User: The target here is protein FliT, a flagellar export chaperone, from Chitinimonas taiwanensis: MAYRDLLLSTQELQTLARQEEWDALLEALPRQQAAQQAIEAAAPNLQQMPAEQREVLVDLLQQVEAANKETMTRIAAWRAEVATILDEIDSTRANAQRLHRAYGA
The starting binder is an antibody Fv, heavy chain (HC) and light chain (LC), each numbered sequentially: VH: EVKLEESGGGLVQPGGSMKLSCATSGFNFGPYPLDWVRQSPEKGLEWVAEIFGVLLSHATYYAESVKGRFTISRDDSKRRVYLQMNTLRAEDTGIYYCTGFDSDTFSFRYWGQGTLVTVSA VL: DVVMTQTPLSLPVSLGNQASISCRSSQSLLGSNGKNYLHWYLQKPGQSPKLLIYKASNRASGVPDRFSGSGSGTDFTLKISRVEAEDLGVYFCSQNYYFPETFGSGTKLEIK

A model of the two together, with the target as the first chain:
């Protein structure tokens, strides 16, 4: 259950990043964080998990990592683009505040 | 090209300690399990320890023969995995391999060249 | 722990001939999904082990088709249809259906 929620929320972020829907991406982040926290709280004992289930889990986590990597790459490209725009406009108050909230700078 | 490279082996007295290190490159092992496997003439290949990626909170598992004496850890930012070996015994003598677990084959697909640990007076 | 028994321990063979190596596990490695969690490794002289066959019958990338794996449950076989000099070394089976993962003692393939 929690692992499927992690995959689905991660794929949602990936889709939003591909579509450049950055506001929606920021609004979707808490779902991924909640799924990750649920996994950490469950603290599964992989040693006692059947091999069939461990294989499915390892594959699912690989899919999550691949999607996260793409999302982070697209976010980094967007941050670089925004930084270029801010340099050109020399308008720091309004846009810088949005960028601080969006990217944590 | 995927590369795993062990270091830190050598001669050590019984009861002593040693820390092995493994540098990984050519593949992002961050989400993947990383393992230590050892080889000796007496026991052949023997799984020693495994550490999972950050999505499983770096969960660790140990062979019964080393539990309480060995500690596996990883530093994903440095792309390294470590094996801290304490209270070493003669039966810990062997070649220690760093291995990468592969989800597609569900097996140890990637192996380093190994580092020799000799526990002897 | 699951005991993996390989036979023979030493297998002398003439180049070009077939070689057959047996691996038996003390417990079934057949999962409910129909997969056998048994793997074969080759360790050539002076090298680390390398994955040869995974899940009983699947060749790893780059492994020639003269290698084939078969079997299910507790009894598994690795066959080399035409042995070449590069095939020399020690062959290990392993299982990871049960914790901990365990290995066979190895079969040394030698030229006769």
């Amino acid at each position: 259950m929690a692992y499927r929620d992690l995959l689905l929320s991660t794929q949602e972020l990936q889709t939003l990043a591909r579509q450049e829907e950055w506001d929606a991406l920021l609004e979707a982040l808490p779902r991924q964080q909640a799924a990750q926290q649920a996994i950490e709280a469950a603290a599964p004992n992989l040693q006692q998990m059947p091999a069939e289930q461990r294989e499915v889990l390892v594959d699912l986590l690989q899919q999550v990592e691949a999607a996260n990597k793409e999302t982070m790459t697209r976010i980094a490209a967007w941050r670089a683009e925004v930084a270029t725009i801010l340099d050109e406009i020399d308008s720091t108050r309004a846009n810088a505040q949005r960028l601080h909230r969006a990217y944590g700078a | 090209e995927v590369k795993l490279e062990e270091s830190g082996g050598g001669l050590v007295q019984p009861g002593g300690s040693m820390k092995l290190s493994c540098a990984t490159s050519g593949f992002n092992f961050g989400p993947y399990p990383l393992d230590w496997v050892r080889q000796s003439p007496e026991k052949g290949l023997e799984w020693v320890a495994e550490i999972f990626g950050v999505l499983l909170s770096h969960a660790t598992y140990y062979a019964e023969s080393v539990k309480g004496r060995f500690t596996i850890s990883r530093d994903d930012s440095k792309r390294r995995v470590y094996l801290q070996m304490n209270t070493l015994r003669a039966e810990d003598t062997g070649i220690y391999y760093c291995t990468g677990f592969d989800s597609d084959t569900f097996s140890f697909r990637y192996w380093g060249q190994g580092t020799l640990v000799t526990v002897s007076a | 722990d699951v005991v993996m028994t390989q036979t023979p321990l030493s297998l002398p063979v003439s180049l070009g001939n077939q070689a057959s190596i047996s691996c038996r596990s003390s417990q079934s490695l057949l999962g409910s999904n129909g997969k056998n969690y048994l793997h074969w490794y080759l360790q050539k002289p002076g090298q680390s082990p390398k994955l040869l066959i995974y899940k009983a019958s699947n060749r790893a990338s780059g492994v020639p088709d003269r290698f084939s794996g078969s079997g299910s449950g507790t009894d598994f076989t690795l066959k080399i249809s035409r042995v070449e000099a590069e095939d020399l070394g020690v062959y290990f089976c392993s299982q990871n259906y049960y914790f901990p993962e365990t290995f066979g003692s190895g079969t040394k393939l030698e030229i006769k």
Where does this binder sit?

Reply: Mostly on the target's helices, plus a loop at Pro44 and Asn45. The surface mixes oily residues (Leu46, Val58, Leu61, Val64) with acidic ones (Glu52, Glu55, Asp59, Glu65). In the starting design, HC Phe52, Leu55 and Leu56 cover the oily part, while LC Lys35 and Lys55 pair with the target's Glu55. All structures and binding changes discussed here are computed; none is measured. The starting design is the first baseline.

User: Were the binder to carry glutamate in place of HC Tyr32 and phenylalanine in place of HC Leu55, how would it fare?

Reply: Likely on par with the baseline, which stays. HC Tyr32 hydrogen-bonds to the target's Gln62 and rests against it; Glu32 only grazes it. HC Phe55 keeps Leu55's contacts with the target's Leu61 and Val64 and adds Glu65, but the backbone hydrogen bond to Gln36 goes. Gains and losses may simply offset.

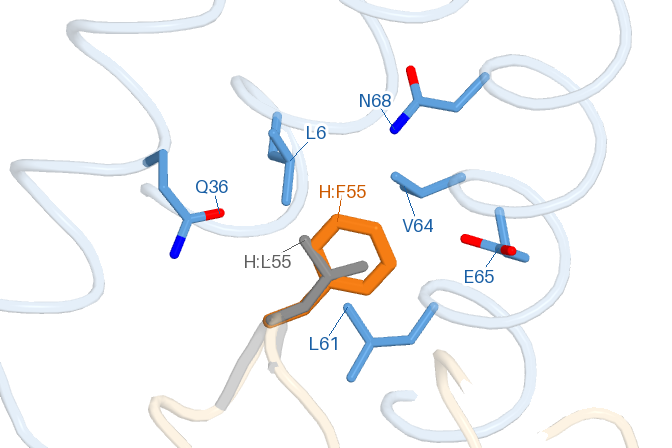
HC phenylalanine (orange) in place of Leu55 (gray), with the target's Leu6, Gln36, Leu61, Val64, Glu65 and Asn68 in blue. Throughout, dashed lines are the polar contacts of just the one model drawn; the text counts only contacts that most of the models share.

User: How does the mutant with tryptophan in place of HC Leu55 and glutamine in place of LC Tyr97 stack up?

Reply: Ahead of the baseline, by prediction, so it becomes the new one. HC Trp55 keeps the target's Leu61 and Val64, reaches Leu6 and Asn68, and hydrogen-bonds to Glu65. LC Gln97 keeps only the backbone hydrogen bond to Arg54, giving up Tyr97's contacts with Ala51 and Glu52. The large aromatic ring plausibly outweighs that loss, though the two substitutions arrive together.

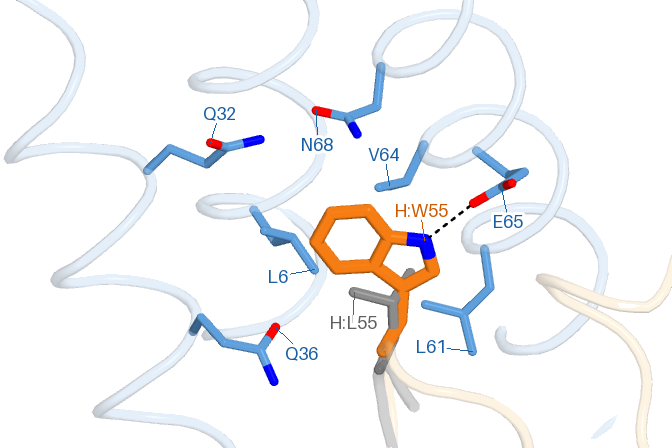
HC tryptophan in place of Leu55, beside the target's Leu6, Gln32, Gln36, Leu61, Val64, Glu65 and Asn68.

User: Would you keep or drop a mutant with aspartate in place of HC Gly30, asparagine in place of HC Ser57 and glycine in place of LC Tyr37?

Reply: Drop it; predicted binding suffers. HC Asn57 does gain a hydrogen bond to the target's Gln36 and contact with Glu40. But HC Asp30 puts a negative charge near the target's Glu65, where glycine was neutral, and LC Gly37 loses Tyr37's contacts with Ala51 and Glu55. Like charges and a missing side chain are the likely costs, with no way to divide the blame.

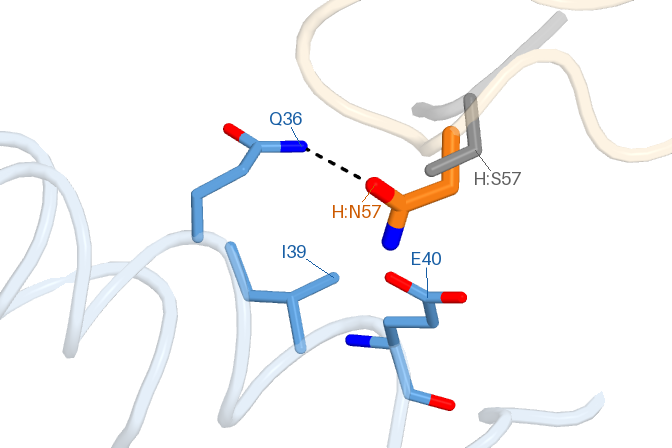
HC asparagine in place of Ser57, near the target's Gln36, Ile39 and Glu40.

User: Is it true that arginine in place of HC Asn28 and phenylalanine in place of LC Tyr37 would leave binding unaffected?

Reply: No, the prediction is a drop, so the baseline stands. LC Phe37 still lies against the target's Ala51 and Glu55, and also Glu52, but cannot make Tyr37's hydrogen bond to Glu55. HC Arg28 loses even Asn28's light touch on Glu65. The missing hydroxyl may matter, but the arginine could equally be responsible.

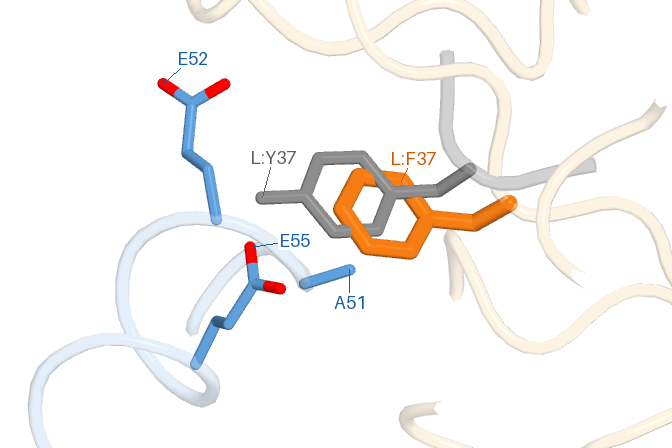
LC phenylalanine in place of Tyr37, with the target's Ala51, Glu52 and Glu55.

User: Say we engineer lysine in place of LC Gly31 and leucine in place of LC Lys35. Gain, loss or no real change?

Reply: Loss, and a large one by prediction. In the baseline, LC Gly31 only brushes the target's Glu52, and Lys35 only brushes Glu55. Neither new side chain is placed reliably in the model, so its contacts cannot be read. Leucine does remove a positive charge near an acidic residue, which may contribute.

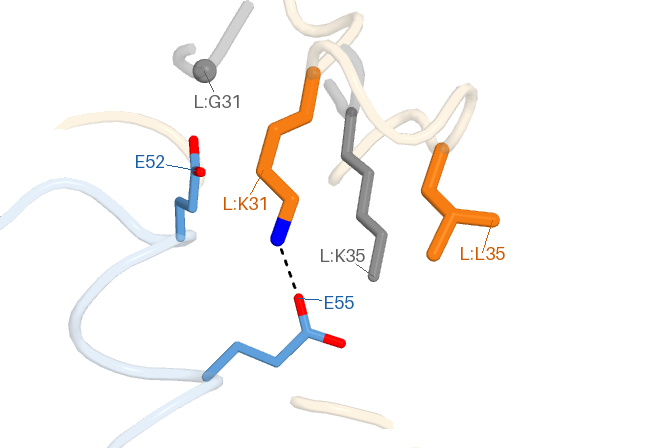
LC lysine in place of Gly31 and leucine in place of Lys35, near the target's Glu52 and Glu55.

User: Does tryptophan in place of HC Phe52, alanine in place of HC Leu56 and tyrosine in place of LC Gln97 cost us anything?

Reply: No, the mutant is predicted to gain binding and becomes the baseline. HC Trp52 keeps Phe52's contact with the target's Leu46 and adds Val58 and Leu61. HC Ala56 retains only slight contact where Leu56 met Tyr3, Leu57 and Leu61. LC Tyr97 restores contact with Ala51 and Glu52, including a hydrogen bond to Glu52. The added aromatic surface plausibly helps, but the three effects cannot be separated.

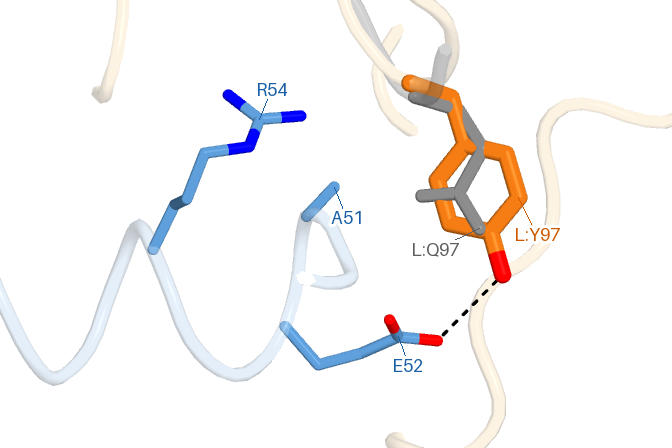
LC tyrosine in place of Gln97, with the target's Ala51, Glu52 and Arg54.

User: Were the binder to carry leucine in place of HC Trp55, phenylalanine in place of LC Ala60 and lysine in place of LC Tyr97, how would it fare?

Reply: Likely worse than the baseline, which is retained. HC Leu55 touches the target's Leu61 and Val64 but gives up Trp55's contacts with Leu6, Gln36, Glu65 and Asn68. LC Lys97 keeps Ala51 and the backbone hydrogen bond to Arg54, but loses Glu52. LC residue 60 makes no lasting contact before or after. The smaller side chain at HC 55 is a likely factor, not a proven one.

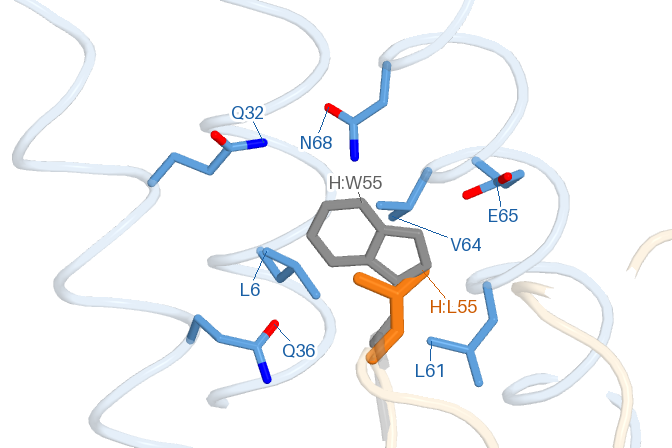
HC leucine in place of Trp55, with the target's Leu6, Gln32, Gln36, Leu61, Val64, Glu65 and Asn68.

User: How does the mutant with lysine in place of HC Phe106 and glutamine in place of LC Tyr97 stack up?

Reply: Roughly level, by prediction, so the baseline is unchanged. HC Phe106 lies against the target's Arg54 and Glu55; Lys106 keeps Glu55 and forms a salt bridge with Asp59. LC Gln97 loses Tyr97's firm contacts, hydrogen bonds included. The new charge pairing may compensate for what is lost.

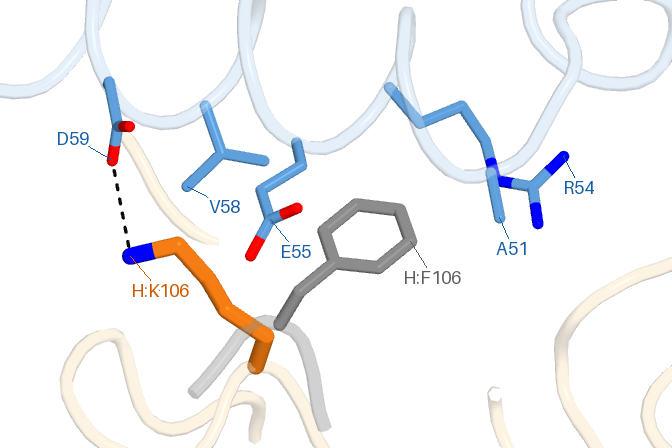
HC lysine in place of Phe106, with the target's Ala51, Arg54, Glu55, Val58 and Asp59.

User: Would you keep or drop a mutant with arginine in place of HC Tyr32, threonine in place of HC Trp55 and leucine in place of LC Asn96?

Reply: Drop it; binding is predicted to suffer badly. HC Arg32 still meets the target's Gln62 but not Val58. HC Thr55 makes only glancing contacts where Trp55 had broad ones and a hydrogen bond to Glu65. LC Leu96 loses Asn96's backbone hydrogen bond to Arg54. Threonine is far too small to replace tryptophan's surface, probably a sizeable part of the loss.

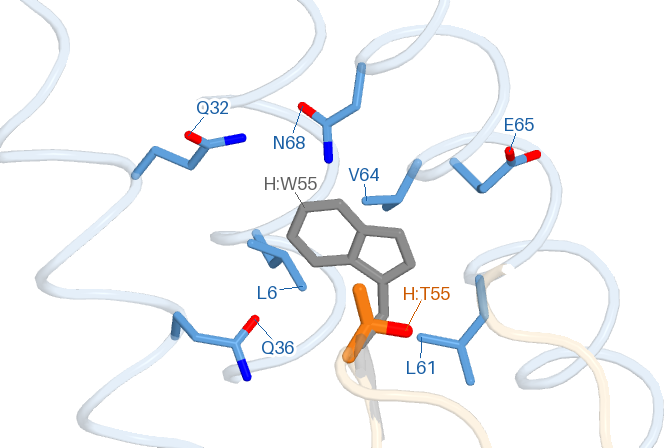
HC threonine in place of Trp55, with the target's Leu6, Gln32, Gln36, Leu61, Val64, Glu65 and Asn68.

User: Is it true that valine in place of HC Gly30, glycine in place of LC Tyr97 and asparagine in place of LC Phe99 would leave binding unaffected?

Reply: No, it is predicted to rise, and this mutant becomes the baseline. HC Val30 now rests against the target's Glu65, which Gly30 only grazed. LC Gly97 gives up nearly all of Tyr97's contacts. LC Asn99 keeps Phe99's contact with Gln47 and adds a side-chain hydrogen bond to its backbone, but leaves Arg54. Elsewhere, HC Pro33 meets Val58 and HC Trp52 meets Leu57. Those new contacts may outweigh the losses; no single substitution can be credited.

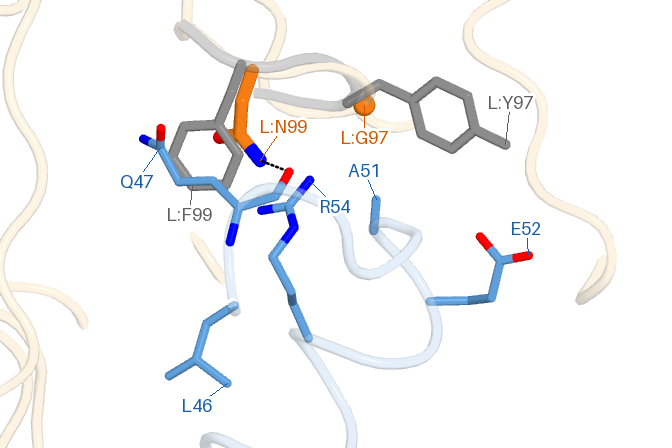
LC glycine in place of Tyr97 and asparagine in place of Phe99, with the target's Leu46, Gln47, Ala51, Glu52 and Arg54.

User: Say we engineer leucine in place of HC Asn28, methionine in place of HC Phe106 and glycine in place of LC Asn33. Gain, loss or no real change?

Reply: Loss, by prediction; the baseline holds its place. HC Asn28 hydrogen-bonds to the target's Glu65, whereas Leu28 only lies against it. HC Met106 keeps Glu55 but loses Arg54 and Val58. LC Gly33 swaps side-chain contact with Glu52 for a backbone hydrogen bond. Leucine cannot replace asparagine's polar contact, one possible reason among three changes.

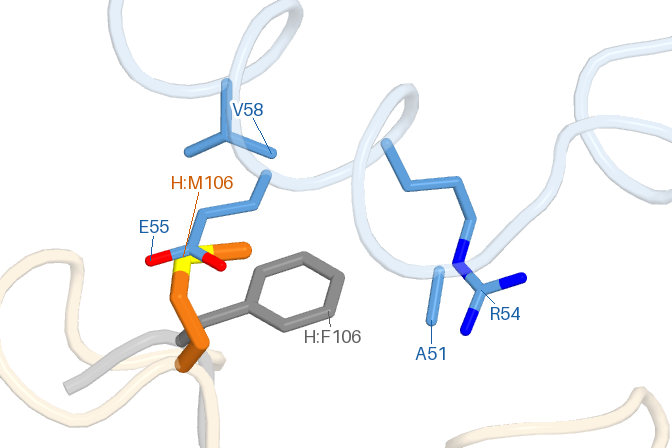
HC methionine in place of Phe106, with the target's Ala51, Arg54, Glu55 and Val58.

User: Does leucine in place of HC Trp55 together with phenylalanine in place of LC Asn99 cost us anything?

Reply: Yes, binding is predicted to fall, and the baseline remains. HC Leu55 reaches the target's Leu61 and Val64, but loses Leu6, Asn68 and Glu65, along with the hydrogen bond to Glu65. LC Phe99 still touches Gln47 without Asn99's hydrogen bond. Less surface at HC 55 is again a reasonable inference, though LC 99 changes too.

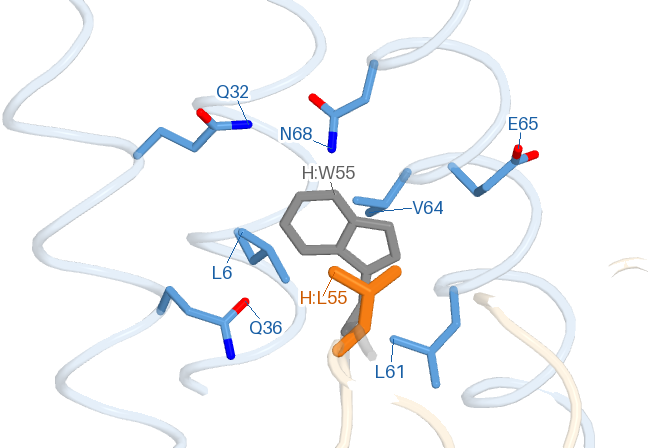
HC leucine in place of Trp55 with LC Asn99 also replaced, showing the target's Leu6, Gln32, Gln36, Leu61, Val64, Glu65 and Asn68.

User: Were the binder to carry valine in place of HC Pro31, leucine in place of HC Pro33 and tryptophan in place of HC Phe106, how would it fare?

Reply: Likely worse than the baseline, so nothing carries forward. Yet all three new side chains touch the same target residues as the old: Gln62 and Glu65 for HC 31, Val58 for HC 33, and Arg54, Glu55 and Val58 for HC 106. The losses lie elsewhere, including LC Asn96's backbone hydrogen bond to Arg54. The contacts do not show why those go.

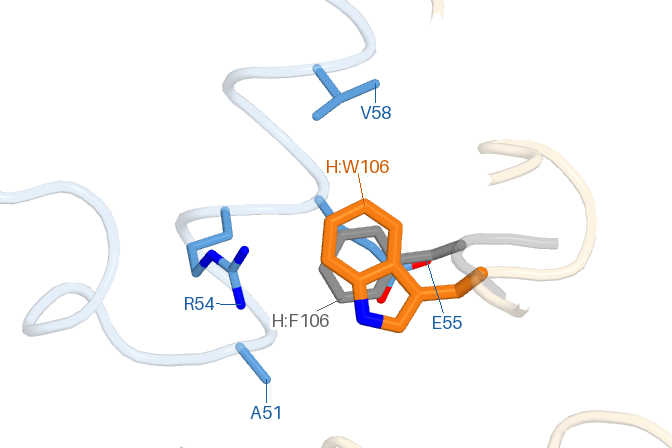
HC tryptophan in place of Phe106, with the target's Ala51, Arg54, Glu55 and Val58.

User: How does the mutant with methionine in place of HC Ala59, glutamine in place of LC Tyr37 and arginine in place of LC Lys55 stack up?

Reply: Roughly level, by prediction; the baseline stays. HC Met59 gains contact with the target's Ala43, Pro44 and Leu46. LC Gln37 loses most of Tyr37's contact, including the hydrogen bond to Glu55. LC Arg55 preserves the salt bridge with Glu55, as expected when one positive charge replaces another. The methionine's gain may offset the tyrosine's loss.

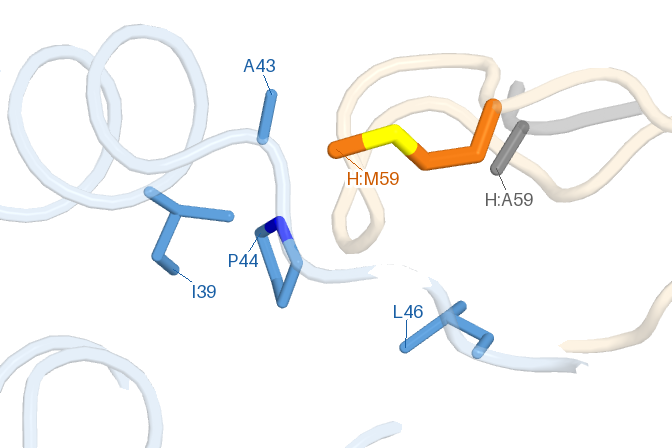
HC methionine in place of Ala59, with the target's Ile39, Ala43, Pro44 and Leu46.

User: Would you keep or drop a mutant with arginine in place of HC Tyr32, isoleucine in place of HC Ser103 and glutamate in place of LC Gly31?

Reply: Either way; predicted binding doesn't shift, and the baseline is kept. HC Arg32 loses Tyr32's contacts with the target's Val58 and Gln62. HC Ile103 keeps Val58 and Asp59 and picks up Gln62. LC Glu31 sits near Glu52, a like charge. Isoleucine's larger oily side chain may make up for the losses.

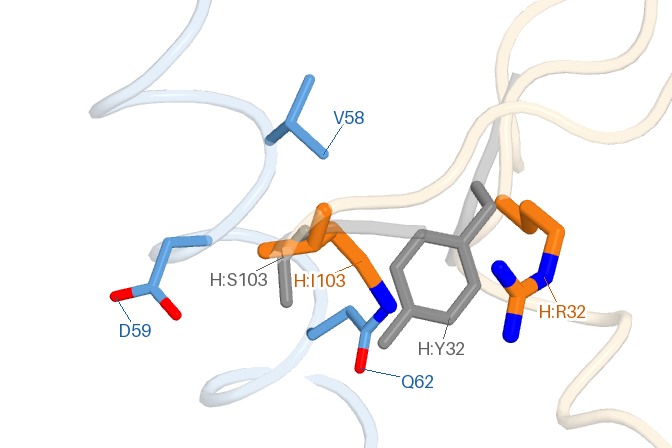
HC arginine in place of Tyr32 and isoleucine in place of Ser103, with the target's Val58, Asp59 and Gln62.

User: Is it true that alanine in place of LC Ser32, alanine in place of LC Gly97 and arginine in place of LC Asn99 would leave binding unaffected?

Reply: Yes, essentially unaffected, by prediction; the baseline is unchanged. LC Ala32 touches the target's Glu52 but lacks Ser32's hydrogen bond. LC Ala97 gains a backbone hydrogen bond to Arg54. LC Arg99 still hydrogen-bonds to Gln47 and also meets Arg54, despite their matching charges. These small gains and losses plausibly balance.

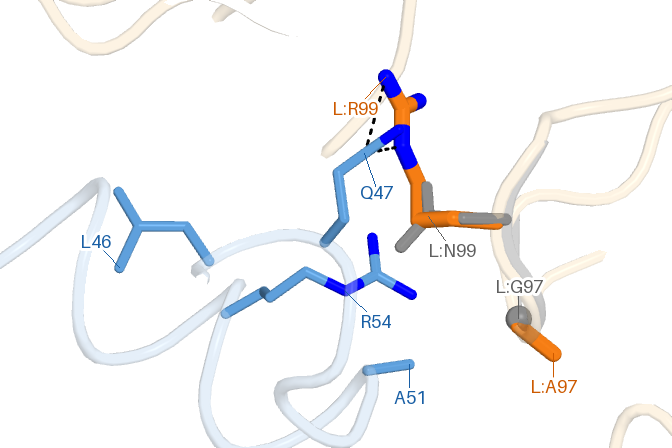
LC alanine in place of Gly97 and arginine in place of Asn99, with the target's Leu46, Gln47, Ala51 and Arg54.

User: Say we engineer methionine in place of HC Phe106 and serine in place of LC Asn99. Gain, loss or no real change?

Reply: No real change is predicted, so the baseline stays put. HC Met106 keeps the target's Glu55 but gives up Arg54 and Val58. LC Ser99 touches Gln47 without Asn99's hydrogen bond. Neither loss shows in the prediction, and the contacts alone don't say why.

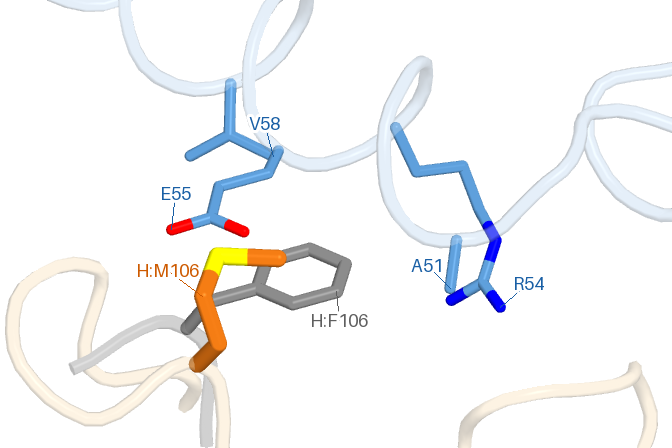
HC methionine in place of Phe106 with LC Asn99 also replaced, showing the target's Ala51, Arg54, Glu55 and Val58.

User: Which design is left as the best, and how does it differ from the start?

Reply: The mutant that brought in HC Val30, LC Gly97 and LC Asn99. It also carries HC Trp52, Trp55 and Ala56 from earlier rounds, and is predicted to bind far better than the starting design. Its sequence: VH: EVKLEESGGGLVQPGGSMKLSCATSGFNFVPYPLDWVRQSPEKGLEWVAEIWGVWASHATYYAESVKGRFTISRDDSKRRVYLQMNTLRAEDTGIYYCTGFDSDTFSFRYWGQGTLVTVSA VL: DVVMTQTPLSLPVSLGNQASISCRSSQSLLGSNGKNYLHWYLQKPGQSPKLLIYKASNRASGVPDRFSGSGSGTDFTLKISRVEAEDLGVYFCSQNGYNPETFGSGTKLEIK

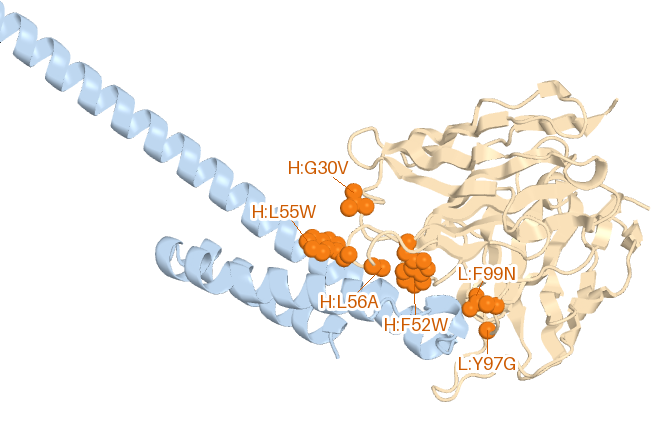
The whole complex, target in pale blue and binder in pale orange, with side chains that differ from the start as orange spheres.

User: So what does this target want from a binder?

Reply: The predictions favor a broad aromatic side chain at HC 55, over the target's Leu6, Val64, Glu65 and Asn68. Tryptophan arrives in a gain; both returns to leucine accompany losses, and threonine a large one. Other substitutions always come along, so the evidence is consistent but not isolated. Tryptophan at HC 52, over Leu46, Val58 and Leu61, also arrives in a gain, but is never tested alone.

Near the target's Glu65, the predictions favor neutral side chains: valine at HC 30 and asparagine at HC 28. Aspartate at HC 30 and arginine or leucine at HC 28 all appear in weaker mutants, again in company. Near Glu55, positive charge suits LC 55, where lysine and arginine both form the salt bridge. Keeping LC Lys35 is prudent, since its loss coincides with a steep drop.

Several positions look forgiving. LC 97 ranges from tyrosine to glycine, and LC 99 accepts asparagine, serine or arginine. HC 32 tolerates glutamate or arginine in some settings. At HC 106, lysine and methionine can hold level, but no replacement improves on phenylalanine. LC Tyr37 is less clear: glycine and phenylalanine accompany losses, yet glutamine does not.

What to avoid, then, is shrinking HC 55, adding negative charge beside Glu65, or giving up positive charge beside Glu55.